Designing a nanobody against an archaeal 4Fe-4S ferredoxin

The target is a 4Fe-4S ferredoxin, an iron-sulfur binding protein from Euryarchaeota, possibly shown as a single domain: MKLLVRLIHESKPIIAQVVKETGVLINVDRARSDAHEGEEALVDVPDESCILVSERMRSLGAEVRILEEGIRHDEEECVDCGACISICPKRVFSFDEEWKLHVETKRCILCGRCIISCPHAALSLSY

The starting binder is a 113-residue nanobody (VHH), numbered sequentially along its chain: DVQLQASGGGSVQAGGSLRLSCVASQNISSFFLLGWYRQVPGSQRERVALIFDELVSNAGSVEGRFTISRDNAKNSIYLQMNNLKPEDSAVYYCRAERYNTYWGQGTQVTVSS

Here is the predicted structure of the unmutated complex.
Amino acid sequence: MKLLVRLIHESKPIIAQVVKETGVLINVDRARSDAHEGEEALVDVPDESCILVSERMRSLGAEVRILEEGIRHDEEECVDCGACISICPKRVFSFDEEWKLHVETKRCILCGRCIISCPHAALSLSY
Amino acid sequence: DVQLQASGGGSVQAGGSLRLSCVASQNISSFFLLGWYRQVPGSQRERVALIFDELVSNAGSVEGRFTISRDNAKNSIYLQMNNLKPEDSAVYYCRAERYNTYWGQGTQVTVSS
């Protein structure tokens, strides 16, 4: 299960503290920091631990979103052009045997590059 | 929720100009994607111009003629449309994305030859 974690008001080791408190291993897919938006991380946790980890992170002052889909694909808008395949750094997109777009949403790191490459409104982020 | 109010559409002769505006109900500085799409009846929505972080992506058909911009102080996104052609006639929708995708209600642009 992927979580989007933000800490806007202060810098502290939220991920490390929750691992120490719960014993749950947390994988970091992506992290960034910004003077205006604070610190943000995209993390993976075991599905069975998702609620516990989320609650502990919130108790330490983090904003936490549980991500169920990541990237959303609208098949009615899609023309199967493949622009997103070449731009995606995580191989979220591929063609099947019939040359229809296949979407592996669990690989998505929410970078948004595919959205700007799509000539239509076939792709959006789902948080 | 975020509300987007699109305006500035209208009728103009080919070669003319229009400026579209989209006002957000919340501060737009935190949005990572802002932009404009257009749609004619019976077709998919077509990308016109997007801002993603610092990157601007324009459709080839509008390159050099349309300019997207933003004014964070007014929570507004703009589309300056110059040298308009009849094929630019469509309903124009603004889009903003932060945690979800938000769409404006659309504004009609009609270009007569």

The site lies mainly on the target's C-terminal stretch, from C111 to Y127. Binder L33 in CDR1 rests on the target's helical I115, while L50 and F52 in CDR2 cover neighboring I116. Binder R95 and E97 in CDR3 hydrogen-bond to the strand backbone at target L123 and L125. The nanobody framework also takes part, with Y37, Q44, R45, R47 and W103 meeting the target around P119, H120 and A121.

All structures and effects described here come from computational prediction, and none has been measured. Each variant is built on the running best, initially the starting design, and is compared with it.

The first variant, L55Y, leaves predicted affinity about the same. Neither leucine nor tyrosine makes a lasting target contact from this CDR2 position, so the added ring probably has little to act on. The replacement is not kept.

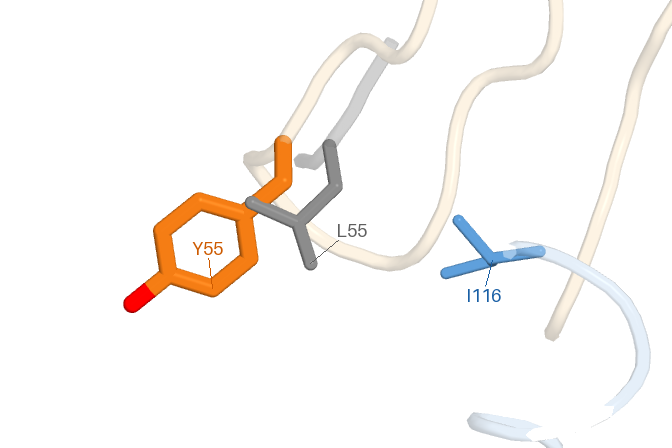
L55Y is shown with target I116, with the old side chain in gray, the new one in orange and target residues in blue. Each close-up shows one of several predicted models, with close polar atoms joined by dashes; the text counts only contacts that most of the models share.

R95L gives a large predicted loss. The CDR3 arginine donates a hydrogen bond to the backbone of target L123, which leucine's side chain cannot do, and the model no longer places the binder reliably. This suggests that a long polar side chain helps anchor the loop.

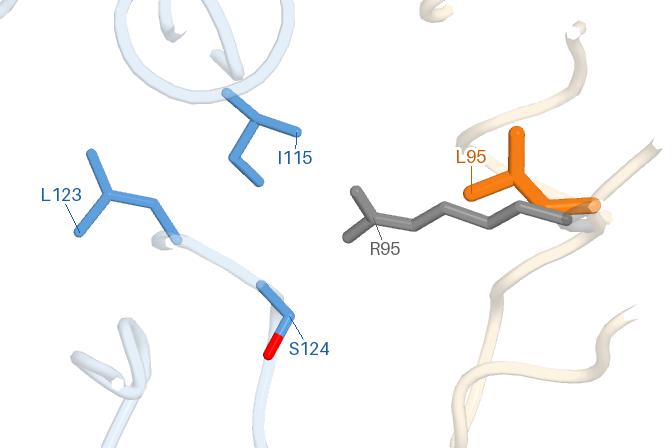
R95L is shown with target I115, L123 and S124.

L33R is computed to be strongly unfavorable. Leucine makes a nonpolar contact with target I115, whereas the arginine variant has no dependable binding arrangement. A long, charged side chain is probably a poor partner for that hydrophobic surface.

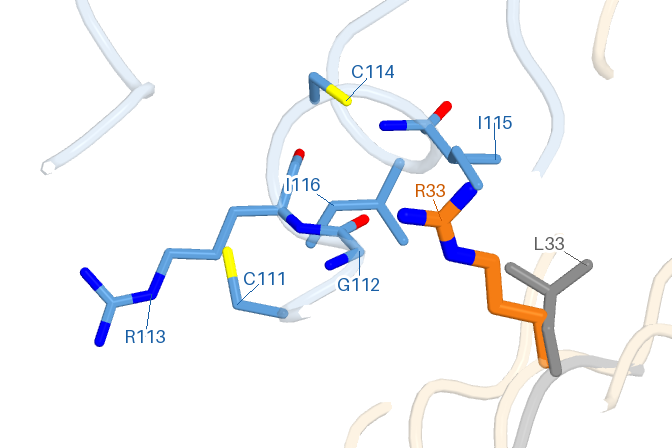
L33R, laid onto the earlier design's pose, is shown with target residues C111 through I116.

With L33T+R95K, predicted affinity is lower. The shorter threonine only grazes target I115, and lysine, though still positive, brushes I115 and L123 without making arginine's backbone hydrogen bond. Both positions lose contact, so the cost cannot be assigned to either one.

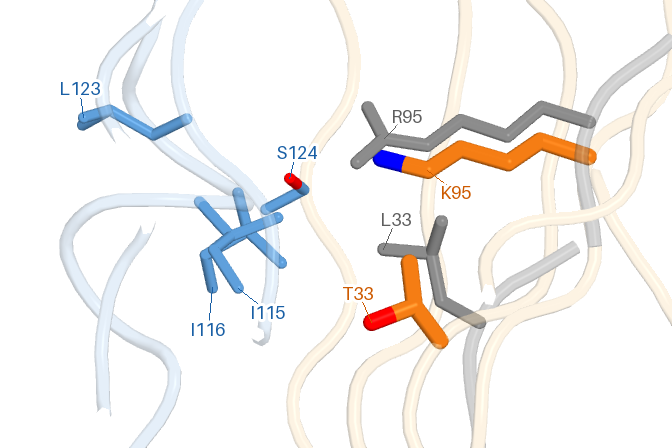
L33T+R95K is shown with target I115, I116, L123 and S124.

F32I+R98K has essentially no predicted effect. In CDR1, phenylalanine's contact with target L125 gives way to isoleucine's with C111. In CDR3, an arginine that only skims target Y127 becomes a lysine near the like-charged target R6. The pair is tolerated but not adopted.

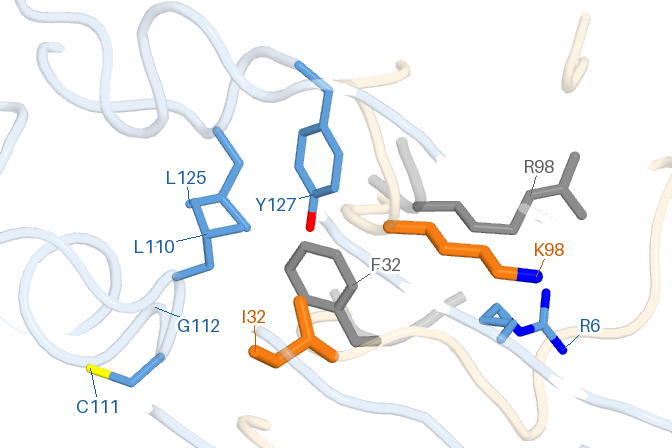
F32I+R98K is shown with target R6, L110, C111, G112, L125 and Y127.

F52Q+E97M underperforms badly in silico. It removes both the ring lying over target C111, G112 and I116 and the glutamate bonded to the backbone of target L125. The model finds no trustworthy pose, and this variant alone cannot show which replacement is responsible.

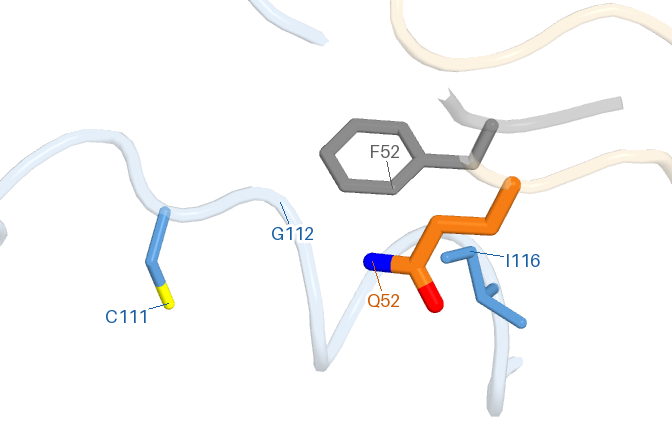
F52Q is shown with target C111, G112 and I116.

For L50W+S57L, the predicted effect is strongly negative. Binder L50 sits against target I116, and S57 lies just within reach of the same residue. Enlarging both may crowd that spot, but the variant has no reliable placement from which to confirm this.

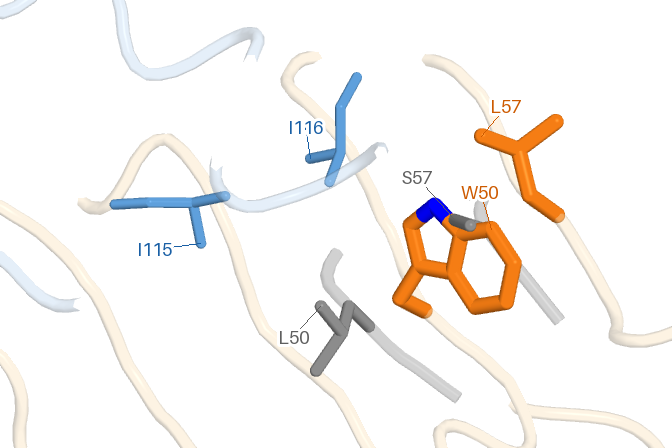
L50W+S57L is shown with target I115 and I116.

F52L+Y99F performs about as well as the running best in silico. Leucine keeps nonpolar contact with target G112 and I116 and also meets R113. At CDR3 position 99, phenylalanine lacks tyrosine's hydrogen bond to target R6 and lies against L4, R65 and Y127. Hydrophobic contact may be sufficient at both positions, though the pair is not kept.

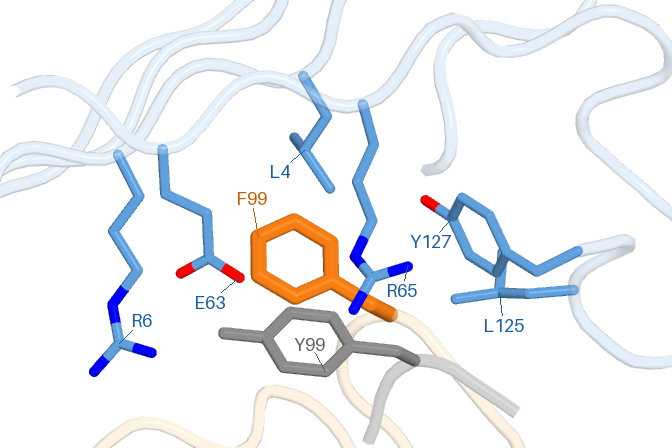
Y99F is shown with target L4, R6, E63, R65, L125 and Y127.

L33W brings a large predicted loss. Tryptophan is hydrophobic, like the leucine that touches target I115, yet the binder can no longer be positioned with confidence. Together with the arginine result, this suggests limited room at position 33.

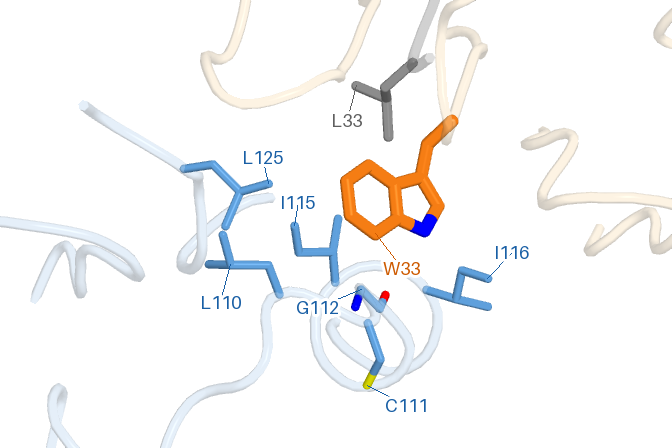
L33W is shown with target L110, C111, G112, I115, I116 and L125.

Predicted affinity is much lower for R95Q+E97Y. The original side chains bond to the backbone of target L123 and L125, and with both replaced no convincing pose emerges. Glutamine may be too short to stand in for arginine, or tyrosine too bulky for position 97.

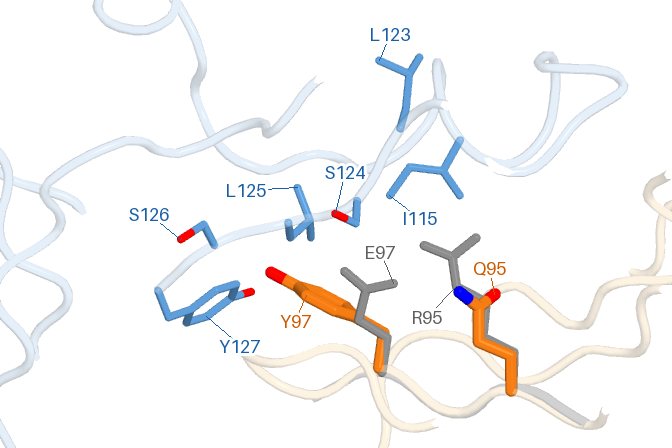
R95Q+E97Y, laid onto the earlier design's pose, is shown with target I115 and L123 through Y127.

R95F+E97Y is computed to be unfavorable, though less severely. Two rings replace the same hydrogen-bonding side chains, and the placement is again uncertain, so contacts cannot explain the milder loss. The starting design is still the running best.

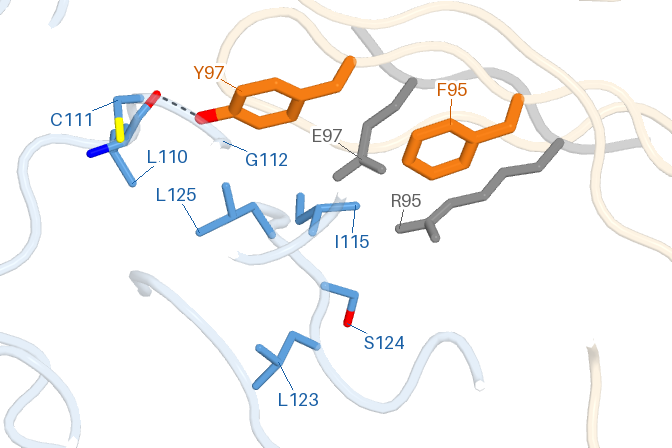
R95F+E97Y is shown with target L110, C111, G112, I115, L123, S124 and L125.

E97G yields a predicted gain and becomes the running best. Glycine gives up glutamate's hydrogen bond and packing with target L125 and makes no stable contact itself. Around it, binder F52 now reaches L125, binder L50 reaches target I115, and binder Y99 lets go of target R6. Removing a charged side chain from this largely nonpolar patch may let its neighbors settle in, and glycine's flexibility could help.

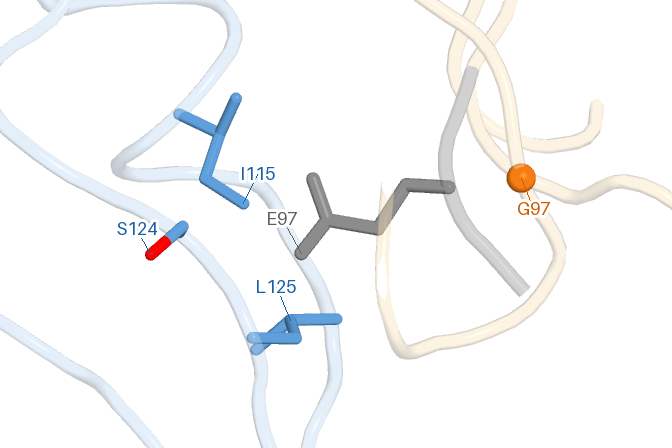
E97G is shown with target I115, S124 and L125.

Y99A, made on the new E97G background, underperforms by a wide margin in silico. Here tyrosine lies against target L4, E40, L110 and Y127 and hydrogen-bonds to E40. Alanine retains only the Y127 contact, which suggests that a methyl group is too small to fill this space.

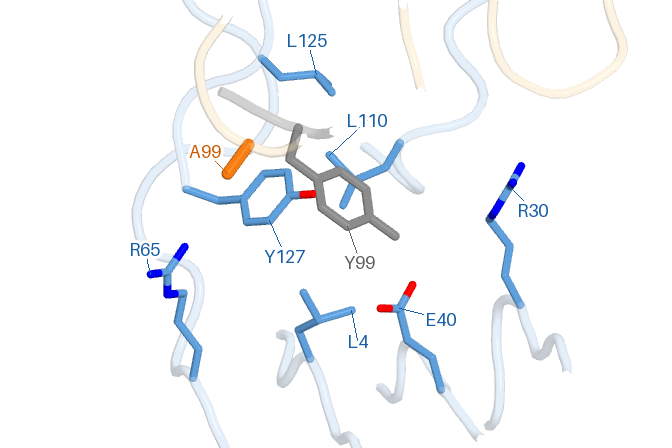
Y99A is shown with target L4, R30, E40, R65, L110, L125 and Y127.

The predicted effect of F52A is strongly negative. Phenylalanine covers target C111, G112 and L125, while alanine scarcely reaches I116. Binder F32 takes up the vacated contacts but leaves target R32, and the rearrangement appears not to compensate for the missing ring.

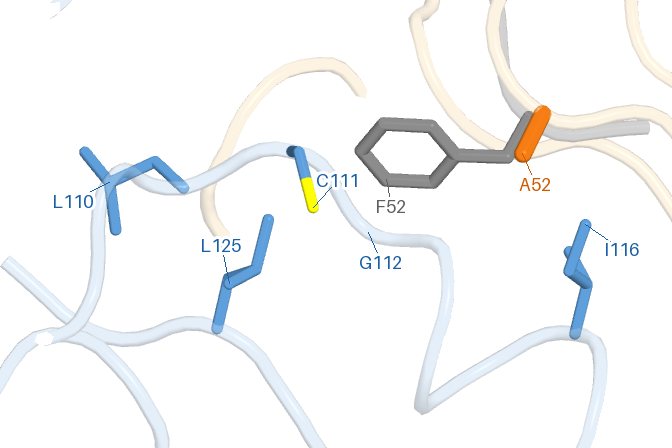
F52A is shown with target L110, C111, G112, I116 and L125.

S30A is computed to be neutral and is not carried forward. The CDR1 serine hydrogen-bonds to target E37, and alanine stays against that residue without the bond. Binder N100 also gains contact with target Y127, so the hydroxyl either matters little or its loss is offset.

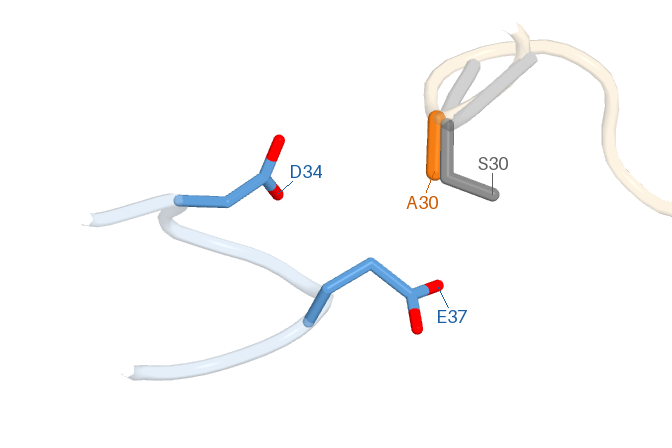
S30A is shown with target D34 and E37.

F52N results in a predicted loss. Asparagine bonds to the backbone of target C111 and touches I116, and binder E54 gains a salt bridge with target R113. These additions apparently fall short of replacing the ring's nonpolar cover over target C111, G112 and L125.

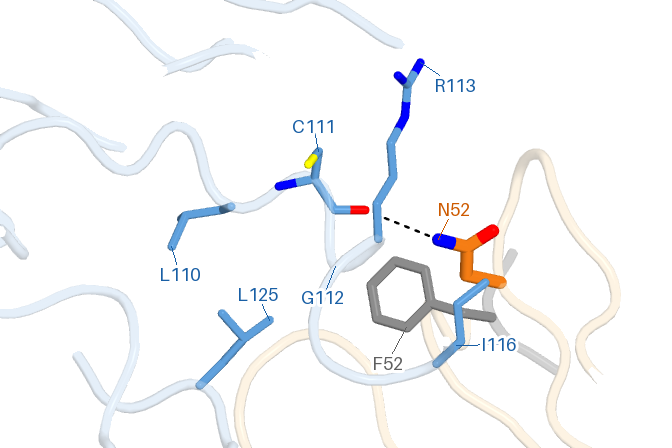
F52N is shown with target L110, C111, G112, R113, I116 and L125.

With F52Q as the only replacement, predicted affinity is much lower. Glutamine also bonds to the backbone of target C111 and touches G112 and I116, but the L125 contact is gone. Binder R45 and R47 lose hydrogen bonds to target H120 and C118, respectively, which may explain the steeper drop than with asparagine. Both results point to a preference for hydrophobic bulk.

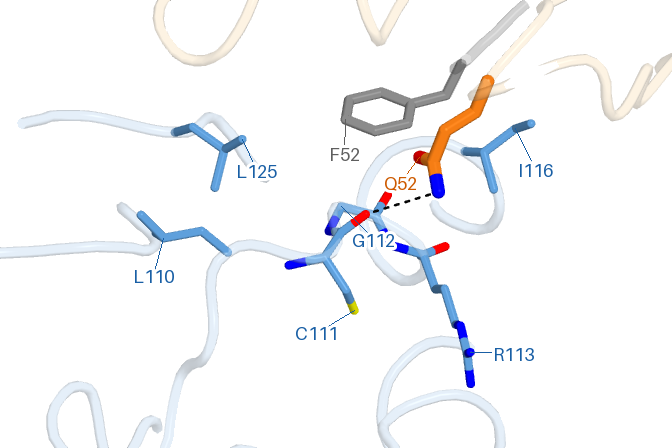
F52Q is shown with target L110, C111, G112, R113, I116 and L125.

S29H+Y99I outperforms the running best in silico and takes its place. In CDR1, serine's hydrogen bond to target H36 is exchanged for histidine packing against H36 and E37. Isoleucine keeps tyrosine's contacts with target L4 and Y127, leaves E40 and L110, and reaches L67, L125 and S126. Binder D53 gains a salt bridge with target R30, and binder N100 bonds to target S126. A branched side chain may suit this leucine-rich surface, but neither replacement is tested alone, so the credit belongs to the pair.

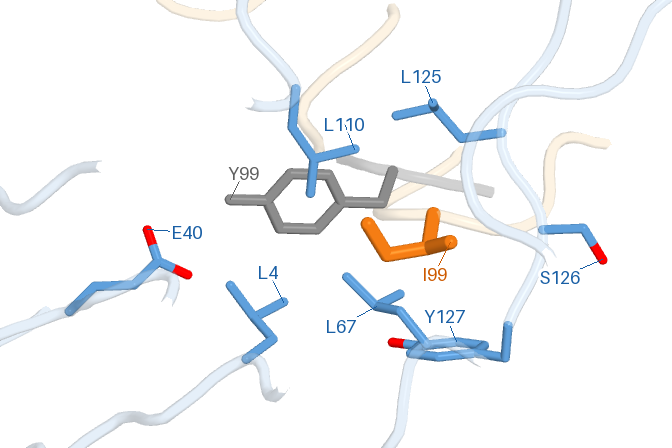
Y99I is shown with target L4, E40, L67, L110, L125, S126 and Y127.

S57Y is computed to be strongly unfavorable. In the running best, serine touches target I116 and hydrogen-bonds to its backbone, while tyrosine keeps only the packing. Binder L55 loses target R113 and I116, and the salt bridge from binder D53 to target R30 disappears. The larger side chain probably displaces CDR2, a reading that also fits L50W+S57L.

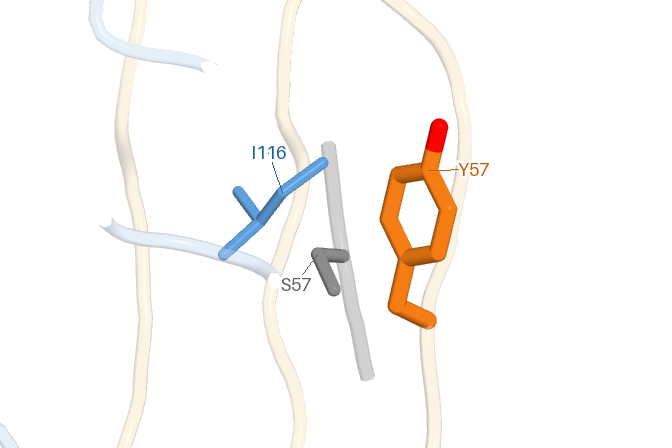
S57Y is shown with target I116.

The best design overall carries S29H+E97G+Y99I. Its predicted affinity is much higher than that of the starting design, and its modelled interface is moderately confident.

Its sequence is: DVQLQASGGGSVQAGGSLRLSCVASQNIHSFFLLGWYRQVPGSQRERVALIFDELVSNAGSVEGRFTISRDNAKNSIYLQMNNLKPEDSAVYYCRAGRINTYWGQGTQVTVSS

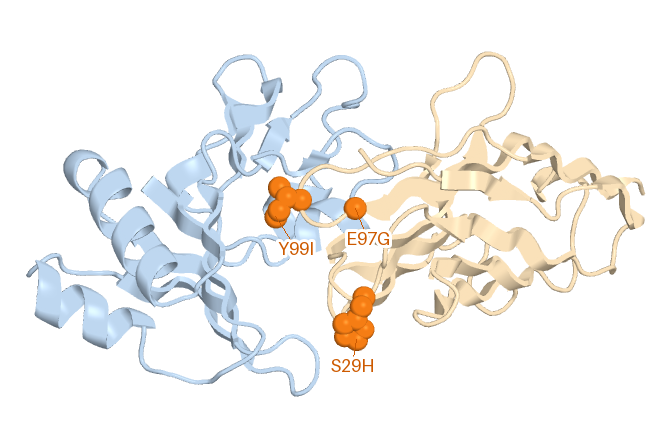
The final complex is shown with the target in pale blue, the binder in pale orange and the side chains that differ from the start as orange spheres.

Against this target, the predictions favor well-fitted hydrophobic side chains over C111, G112, I115, I116 and L125. Binder position 33 does best with leucine, as the larger arginine and tryptophan both bring heavy predicted losses. Position 52 favors phenylalanine over alanine or an amide, with leucine tolerated in one combination. Position 99 needs a substantial, mainly nonpolar side chain toward target L4 and Y127. The best design has isoleucine there, paired with H29 beside target H36 and E37.

Small residues are favored next to these contacts. Glycine is preferred to glutamate at binder position 97, and serine to tyrosine at 57. The predictions also support keeping R95, since every variant that replaces it scores lower, although it is not among the final design's steady contacts. The framework contacts from binder Y37, Q44, R45, R47 and W103 persist in the final model, as does binder D53's pairing with target R30, but these positions are never varied and their importance is untested.

The changes to avoid are added bulk near target I115 and I116, and small or polar replacements for the binder's main hydrophobic contacts. In these predictions, an extra hydrogen bond does not make up for lost nonpolar packing at position 52.